The starting design is a helical minibinder of 88 residues that sits against its target mainly through helix 4, helix 5 and the loop between them, with a smaller patch on helix 2. The target is a retrotransposon gag domain-containing protein from Austropuccinia psidii MF-1, possibly a single domain of it. Every complex described here is a computed model, and every outcome is a prediction rather than a measurement.

Starting design: SDARAKELQALPKEERIKEGEKALEELRARGELPTVANITKIGYENGGEKLAKLMNVIAKDALAQVSSPEETWQAAREVVVFLLAQTN

Target: MGQALLKEVPKLEEWPHFSGEGEYEHMKFIRGINMIKEDFELPDRLVTAIFNTLFTRSAHRWYIKLRQEHGHQSWTRWKTQIIKK

The two are predicted to dock like this:
Amino acid sequence: MGQALLKEVPKLEEWPHFSGEGEYEHMKFIRGINMIKEDFELPDRLVTAIFNTLFTRSAHRWYIKLRQEHGHQSWTRWKTQIIKK
Amino acid sequence: SDARAKELQALPKEERIKEGEKALEELRARGELPTVANITKIGYENGGEKLAKLMNVIAKDALAQVSSPEETWQAAREVVVFLLAQTN
């Protein structure tokens, strides 16, 4: 079931990105990721593994710092961090 | 290698995915593990340096999150299938 859905997942260019500099960006990012993860039944490990490609500008530097401090985090933990940013 | 990668990228999505799955099956048949290096090599062979870099970055994170052999092969397949399914 989940394997068949992997073939239909949107292209990376169509995923939401997070720069840390846009108005309401954190809510748009969280909603967009939730929708893709739920619609295509994606495991946390794949979704969070893609994040290196989705965080840009100052948010990418922030992402690297959090990865150094906490290692791997679930999507739930990532949502908490994104809301605080 | 760019010319070969472009030929493979011109294949229909399902055929690109089959090539990646075949590469993983061959890896398993040889008794090798689905390491980041081996997944990156699959990326090189199927999409050149650009795909190899994506597979390296994403596999590195995805494989670090699993601990059993079964989960490791599943995570490797997820990364390979997902990235090969991306339409050019």

On helix 5, F82 lies among the target's hydrophobic V9, L12, W15, L46 and I50, Q86 hydrogen-bonds to the backbone of target L12, and E78 pairs with target R45. On helix 4, I58 rests against target A49 and I50, and D61 forms a salt bridge with target R67. The loop meets target R45 and H72, while K13 and E14 on helix 2 pair with target E8 and K7. Each step modifies the working design, the best so far, which is initially this sequence.

The first step, A85G, leaves predicted affinity about the same. The alanine's methyl group on helix 5 touches target K7, whereas glycine has no lasting contact, so that touch seems to matter little. The working design keeps alanine.

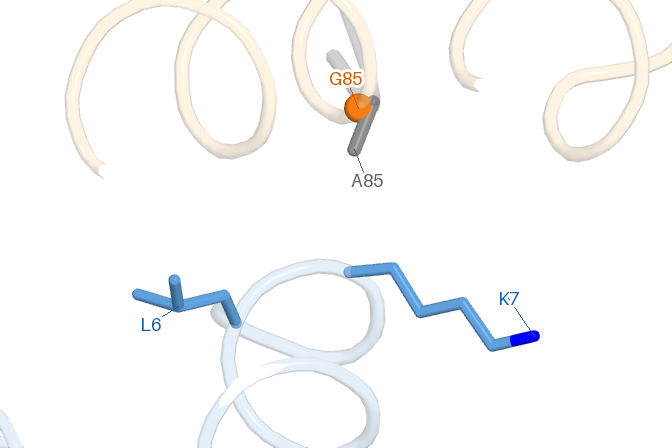
A85G beside target L6 and K7, with the old side chain in gray, the new one in orange and target residues in blue. These views use one predicted model apiece and draw its polar contacts as dashes; the text counts only contacts that most of the models share.

E14T, on helix 2, is predicted to make little difference to binding. The glutamate forms a salt bridge with target K7, and the shorter, neutral threonine puts nothing in its place. This ion pair appears dispensable, though E14 stays.

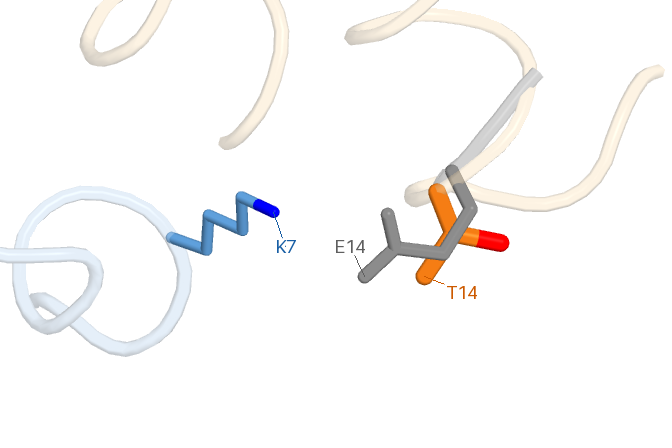
E14T with target K7.

With V81L, predicted affinity increases. Valine on helix 5 packs against target L6, yet the larger leucine only grazes it. Elsewhere, A75 comes to rest on target R45, E78 moves from target L6 to M1, and I17 and A85 leave target K7. The extra bulk may settle the helix a little differently, but the leucine's own contacts do not explain the gain. V81L joins the working design.

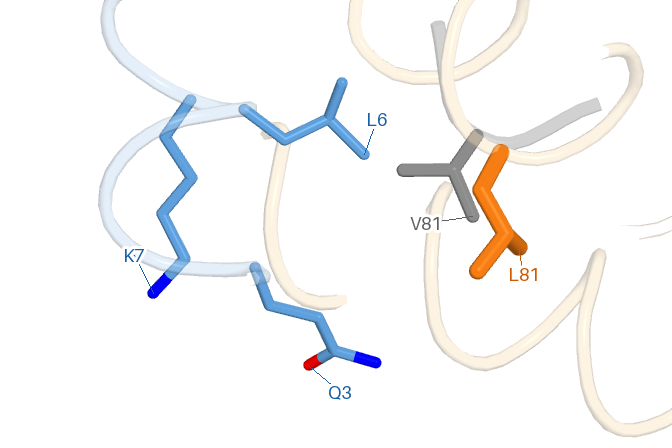
V81L with target Q3, L6 and K7.

The paired substitution V36A/Q65D is predicted to boost binding greatly. Position 36, on helix 3, has no lasting target contact with either side chain. In the loop, glutamine lies against target R45 and H72 and hydrogen-bonds to target T48, H72 and the R45 backbone, while the shorter aspartate bonds only to the H72 backbone.

Helix 4 meanwhile engages more fully: I58 reaches target T53, and D61 adds hydrogen bonds to target N52 and, through its own backbone, to target R67. Both A75 and E78 lose their interactions with target R45. A smaller loop residue may let helix 4 seat better, but neither substitution is tested alone, so the credit cannot be divided. Both are carried forward.

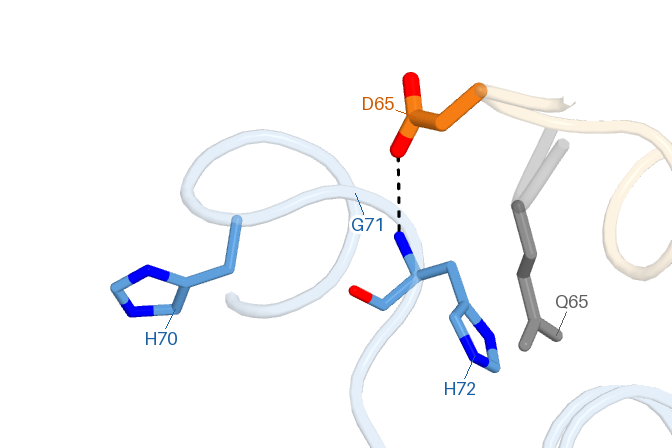
Q65D with target H70, G71 and H72, the old binder overlaid on the new pose.

A62V, on helix 4, is predicted to diminish binding. Alanine hydrogen-bonds through its backbone to target R45, whereas valine presses against target R45 and A49. E71 gains a salt bridge to target R45, but A64 loses its backbone bond to that arginine, I58 leaves target A49, and D61 loses its salt bridge to target R67. The branched side chain probably crowds a closely fitted spot, and alanine is retained.

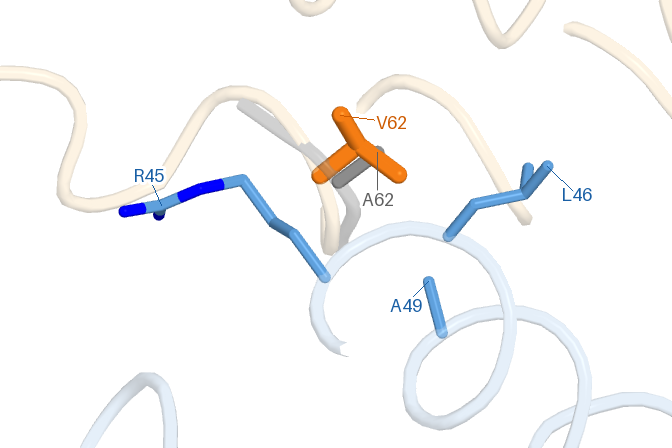
A62V with target R45, L46 and A49.

After F82G, predicted affinity is far lower. The phenylalanine ring fills the hydrophobic patch of target V9, L12, W15, L46 and I50, and with glycine the binder can no longer be placed reliably on the target. This suggests that the buried ring anchors the complex, although glycine may also destabilize helix 5. The substitution is dropped.

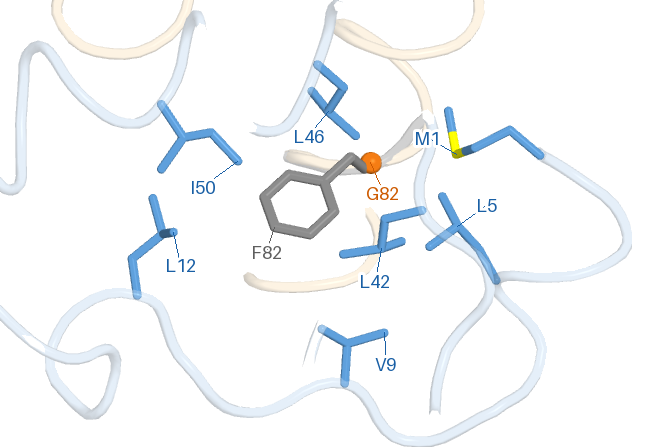
F82G overlaid on the earlier design's pose, with target M1, L5, V9, L12, L42, L46 and I50.

V57P leaves the modelled interface about as good as before. Valine on helix 4 leans on target N52, and proline merely brushes it. Proline lacks the amide hydrogen that a helix normally uses, but no clear penalty appears here. Valine remains.

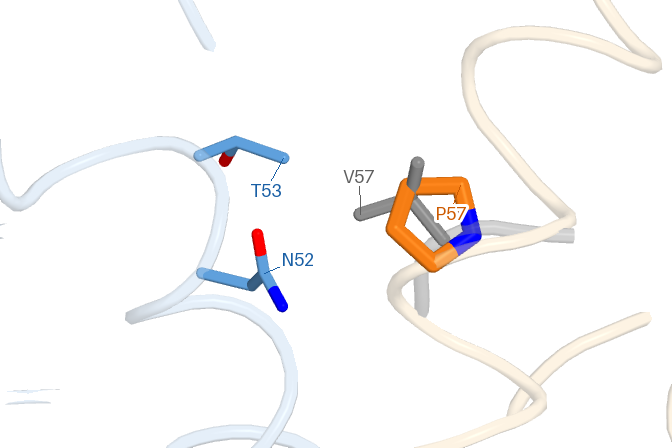
V57P with target N52 and T53.

The next step, V57N/D61T, has no appreciable effect on predicted affinity. Asparagine replaces packing against target N52 with a hydrogen bond. Threonine preserves the aspartate's packing against target A49 and R67 and its backbone bond to R67, but gives up the salt bridge and the hydrogen bonds to target N52 and Y63. Among other shifts, D65 pairs with target R45. Either the gains offset the losses or the charge at 61 matters less than its contacts suggest. Neither substitution is kept.

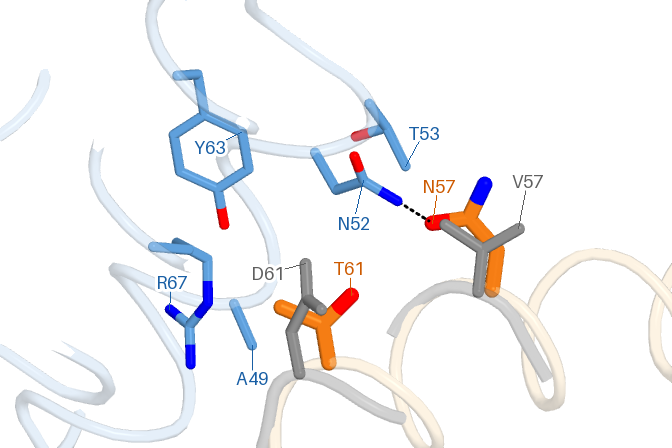
V57N/D61T with target A49, N52, T53, Y63 and R67.

With M55F, predicted binding is essentially unchanged. Neither side chain at this helix 4 position keeps in contact with the target. Nearby I58 slips off target A49 at no evident cost, and methionine stays.

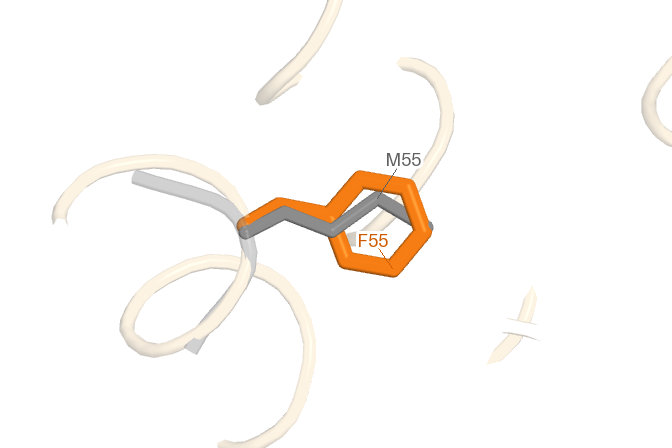
M55F, with no target residue near enough to be drawn.

The F82Y variant is predicted to bind about as tightly as the working design. Tyrosine keeps a ring against target V9, L12, L46 and I50, also touches target L6, and hydrogen-bonds to target W15 and the P10 backbone. Those bonds may just repay the cost of taking a hydroxyl out of water. The patch appears to accept either ring, and phenylalanine is retained.

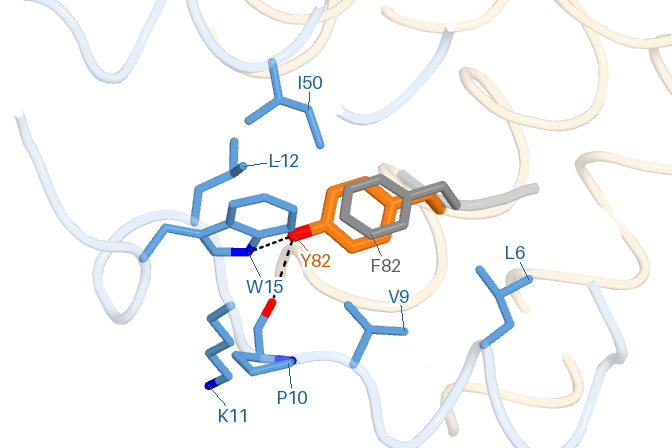
F82Y with target L6, V9, P10, K11, L12, W15 and I50.

E78M, on helix 5, leaves predicted affinity roughly level. In the working design the glutamate packs against target M1 and P43 without a salt bridge, which may be why its charge is not missed. Methionine keeps the P43 contact, while binder E71 pairs with target R45. The substitution is not adopted.

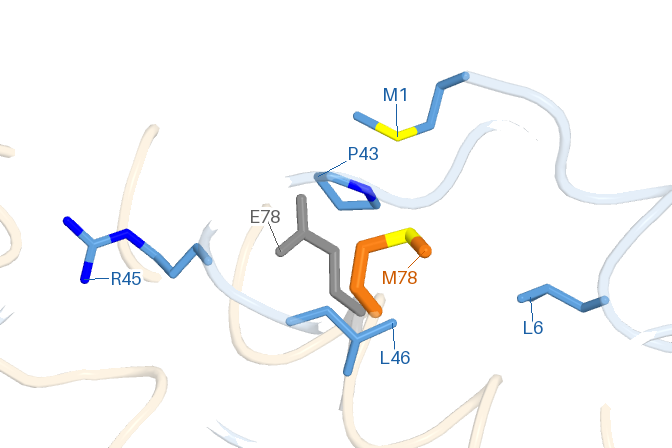
E78M with target M1, L6, P43, R45 and L46.

With Q86M, the modelled interface deteriorates sharply. Glutamine lies along target K11 and hydrogen-bonds to the backbone of target P10 and L12. Methionine packs instead against target V9, W15 and I50, bonding to L12 only backbone to backbone. F82 also loses contact with target L12, E78 with target M1, and A64 its bond to target R45. The target loop seems to need a polar partner for its backbone, which hydrophobic packing does not replace. Glutamine stays.

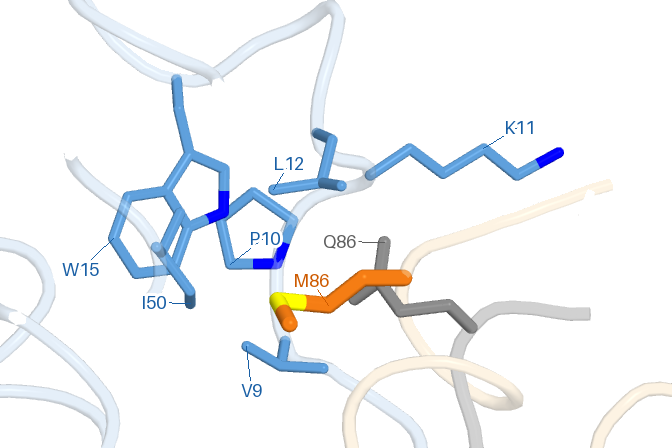
Q86M with target V9, P10, K11, L12, W15 and I50.

V57S produces no clear change in predicted binding. Valine's packing against target N52 gives way to a hydrogen bond from the serine's backbone, and N88 gains one to target K11. Together with the proline and asparagine variants, this points to a tolerant position. The working design keeps valine.

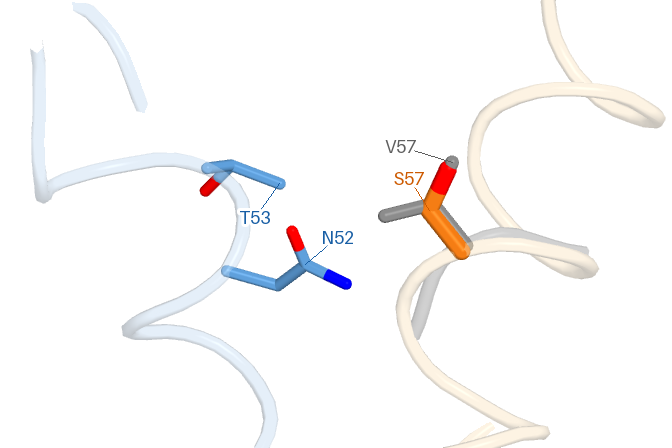
V57S with target N52 and T53.

Predicted affinity holds about steady with E14D/L83I. E14 by now only skims target L6, while aspartate lies against target K7 and forms a salt bridge with it. On helix 5, isoleucine loses the leucine's faint contact with target L12, and F82 leaves target V9. Opposing effects could cancel, but the result agrees with E14T in suggesting that pairing with target K7 adds little. Both substitutions are set aside.

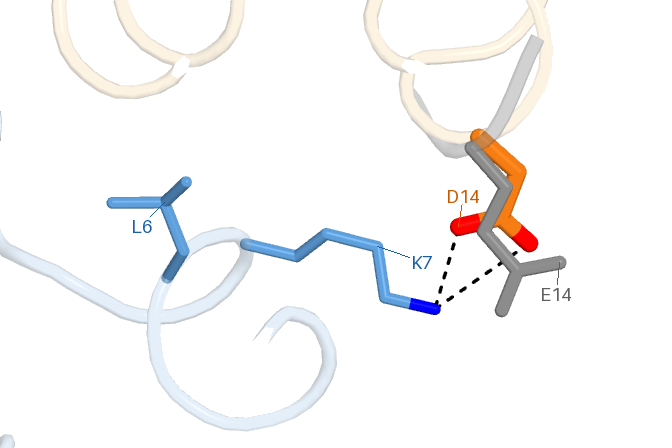
E14D with target L6 and K7.

The K13W/D61N variant is predicted to bind more weakly. Lysine hydrogen-bonds to the backbone of target L5, L6 and K7, whereas tryptophan simply rests on K7. Asparagine at 61 still hydrogen-bonds to target Y63 and R67 but loses the salt bridge and the bond to target N52, and I58 leaves target T53. Since V57N/D61T removes the same charge without penalty, K13W is a plausible cause, although no variant isolates it. Neither is carried forward.

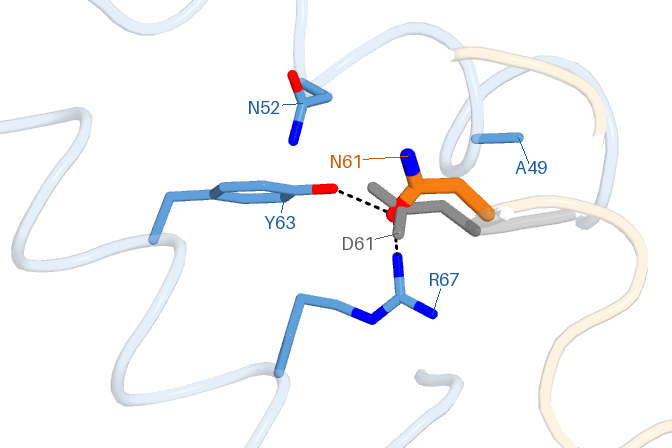
D61N with target A49, N52, Y63 and R67.

With W73F, on helix 5, the modelled interface improves. Neither ring has a lasting contact with the target. Q86 gains a hydrogen bond from its backbone to target K11, while K13 loses its bond to the target K7 backbone and V66 leaves target R45. The contacts offer no clear explanation, though the smaller ring may adjust the binder's own packing. W73F enters the working design.

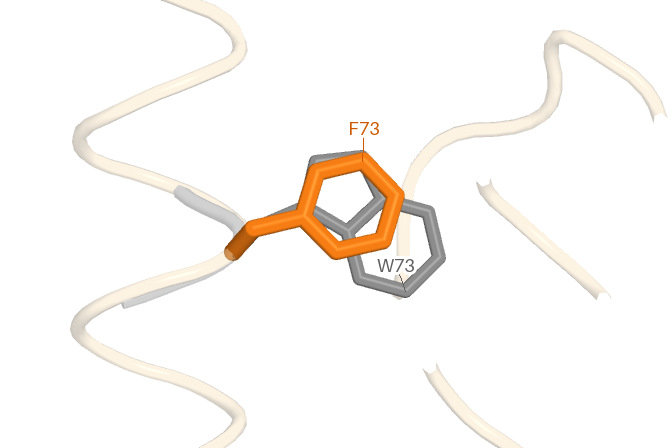
W73F, with no target residue near enough to be drawn.

After Q86R, predicted affinity decreases. Glutamine bonds to the backbone of target P10 and L12. The longer arginine bonds instead to the backbone of target K7 and V9 and lies along those residues and K11, holding target L12 through a backbone-to-backbone bond. New contacts, including T87 with target L12 and N88 with target E13, do not make up the difference. Its ability to hydrogen-bond may explain why arginine costs less than methionine, but glutamine's length and amide group seem to fit best, and Q86 is kept.

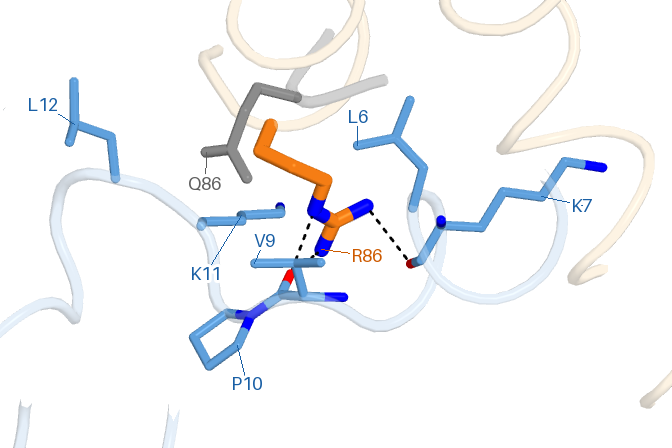
Q86R with target L6, K7, V9, P10, K11 and L12.

The best design overall carries V36A/Q65D/W73F/V81L. It is predicted to bind far more tightly than the starting design, and its interface is modelled with confidence.

Final design: SDARAKELQALPKEERIKEGEKALEELRARGELPTAANITKIGYENGGEKLAKLMNVIAKDALADVSSPEETFQAAREVVLFLLAQTN

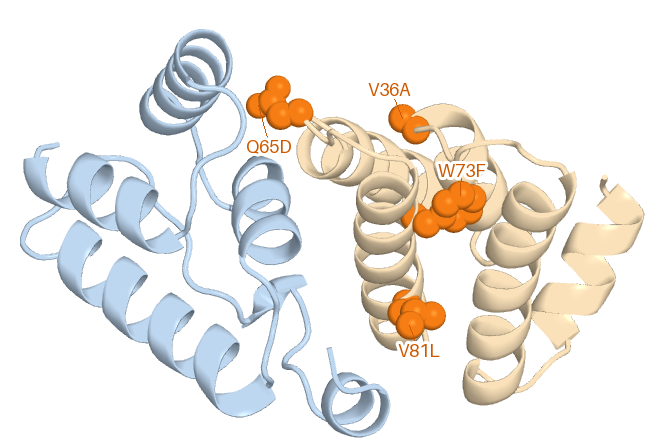
The whole final complex, with the target in pale blue, the binder in pale orange and the side chains that differ from the start as orange spheres.

Against this target, the predictions favor an aromatic ring at binder position 82, either phenylalanine or tyrosine, in the patch formed by target V9, L12, W15, L46 and I50. Beside it they favor glutamine at 86, bonding to the backbone of target P10 and L12. Helix 4 supplies the other main surface, with hydrophobic I58 over target A49, I50 and T53, a short polar residue at 61 facing target R67, and a small alanine at 62 next to target R45. Leucine at 81, phenylalanine at 73, and aspartate at 65 together with alanine at 36 are also favored, apparently for indirect reasons. Positions 14, 55, 57, 78 and 85 tolerate the substitutions tried. The predictions argue against removing the ring at 82, putting methionine or arginine at 86, adding bulk at 62, and combining tryptophan at 13 with asparagine at 61.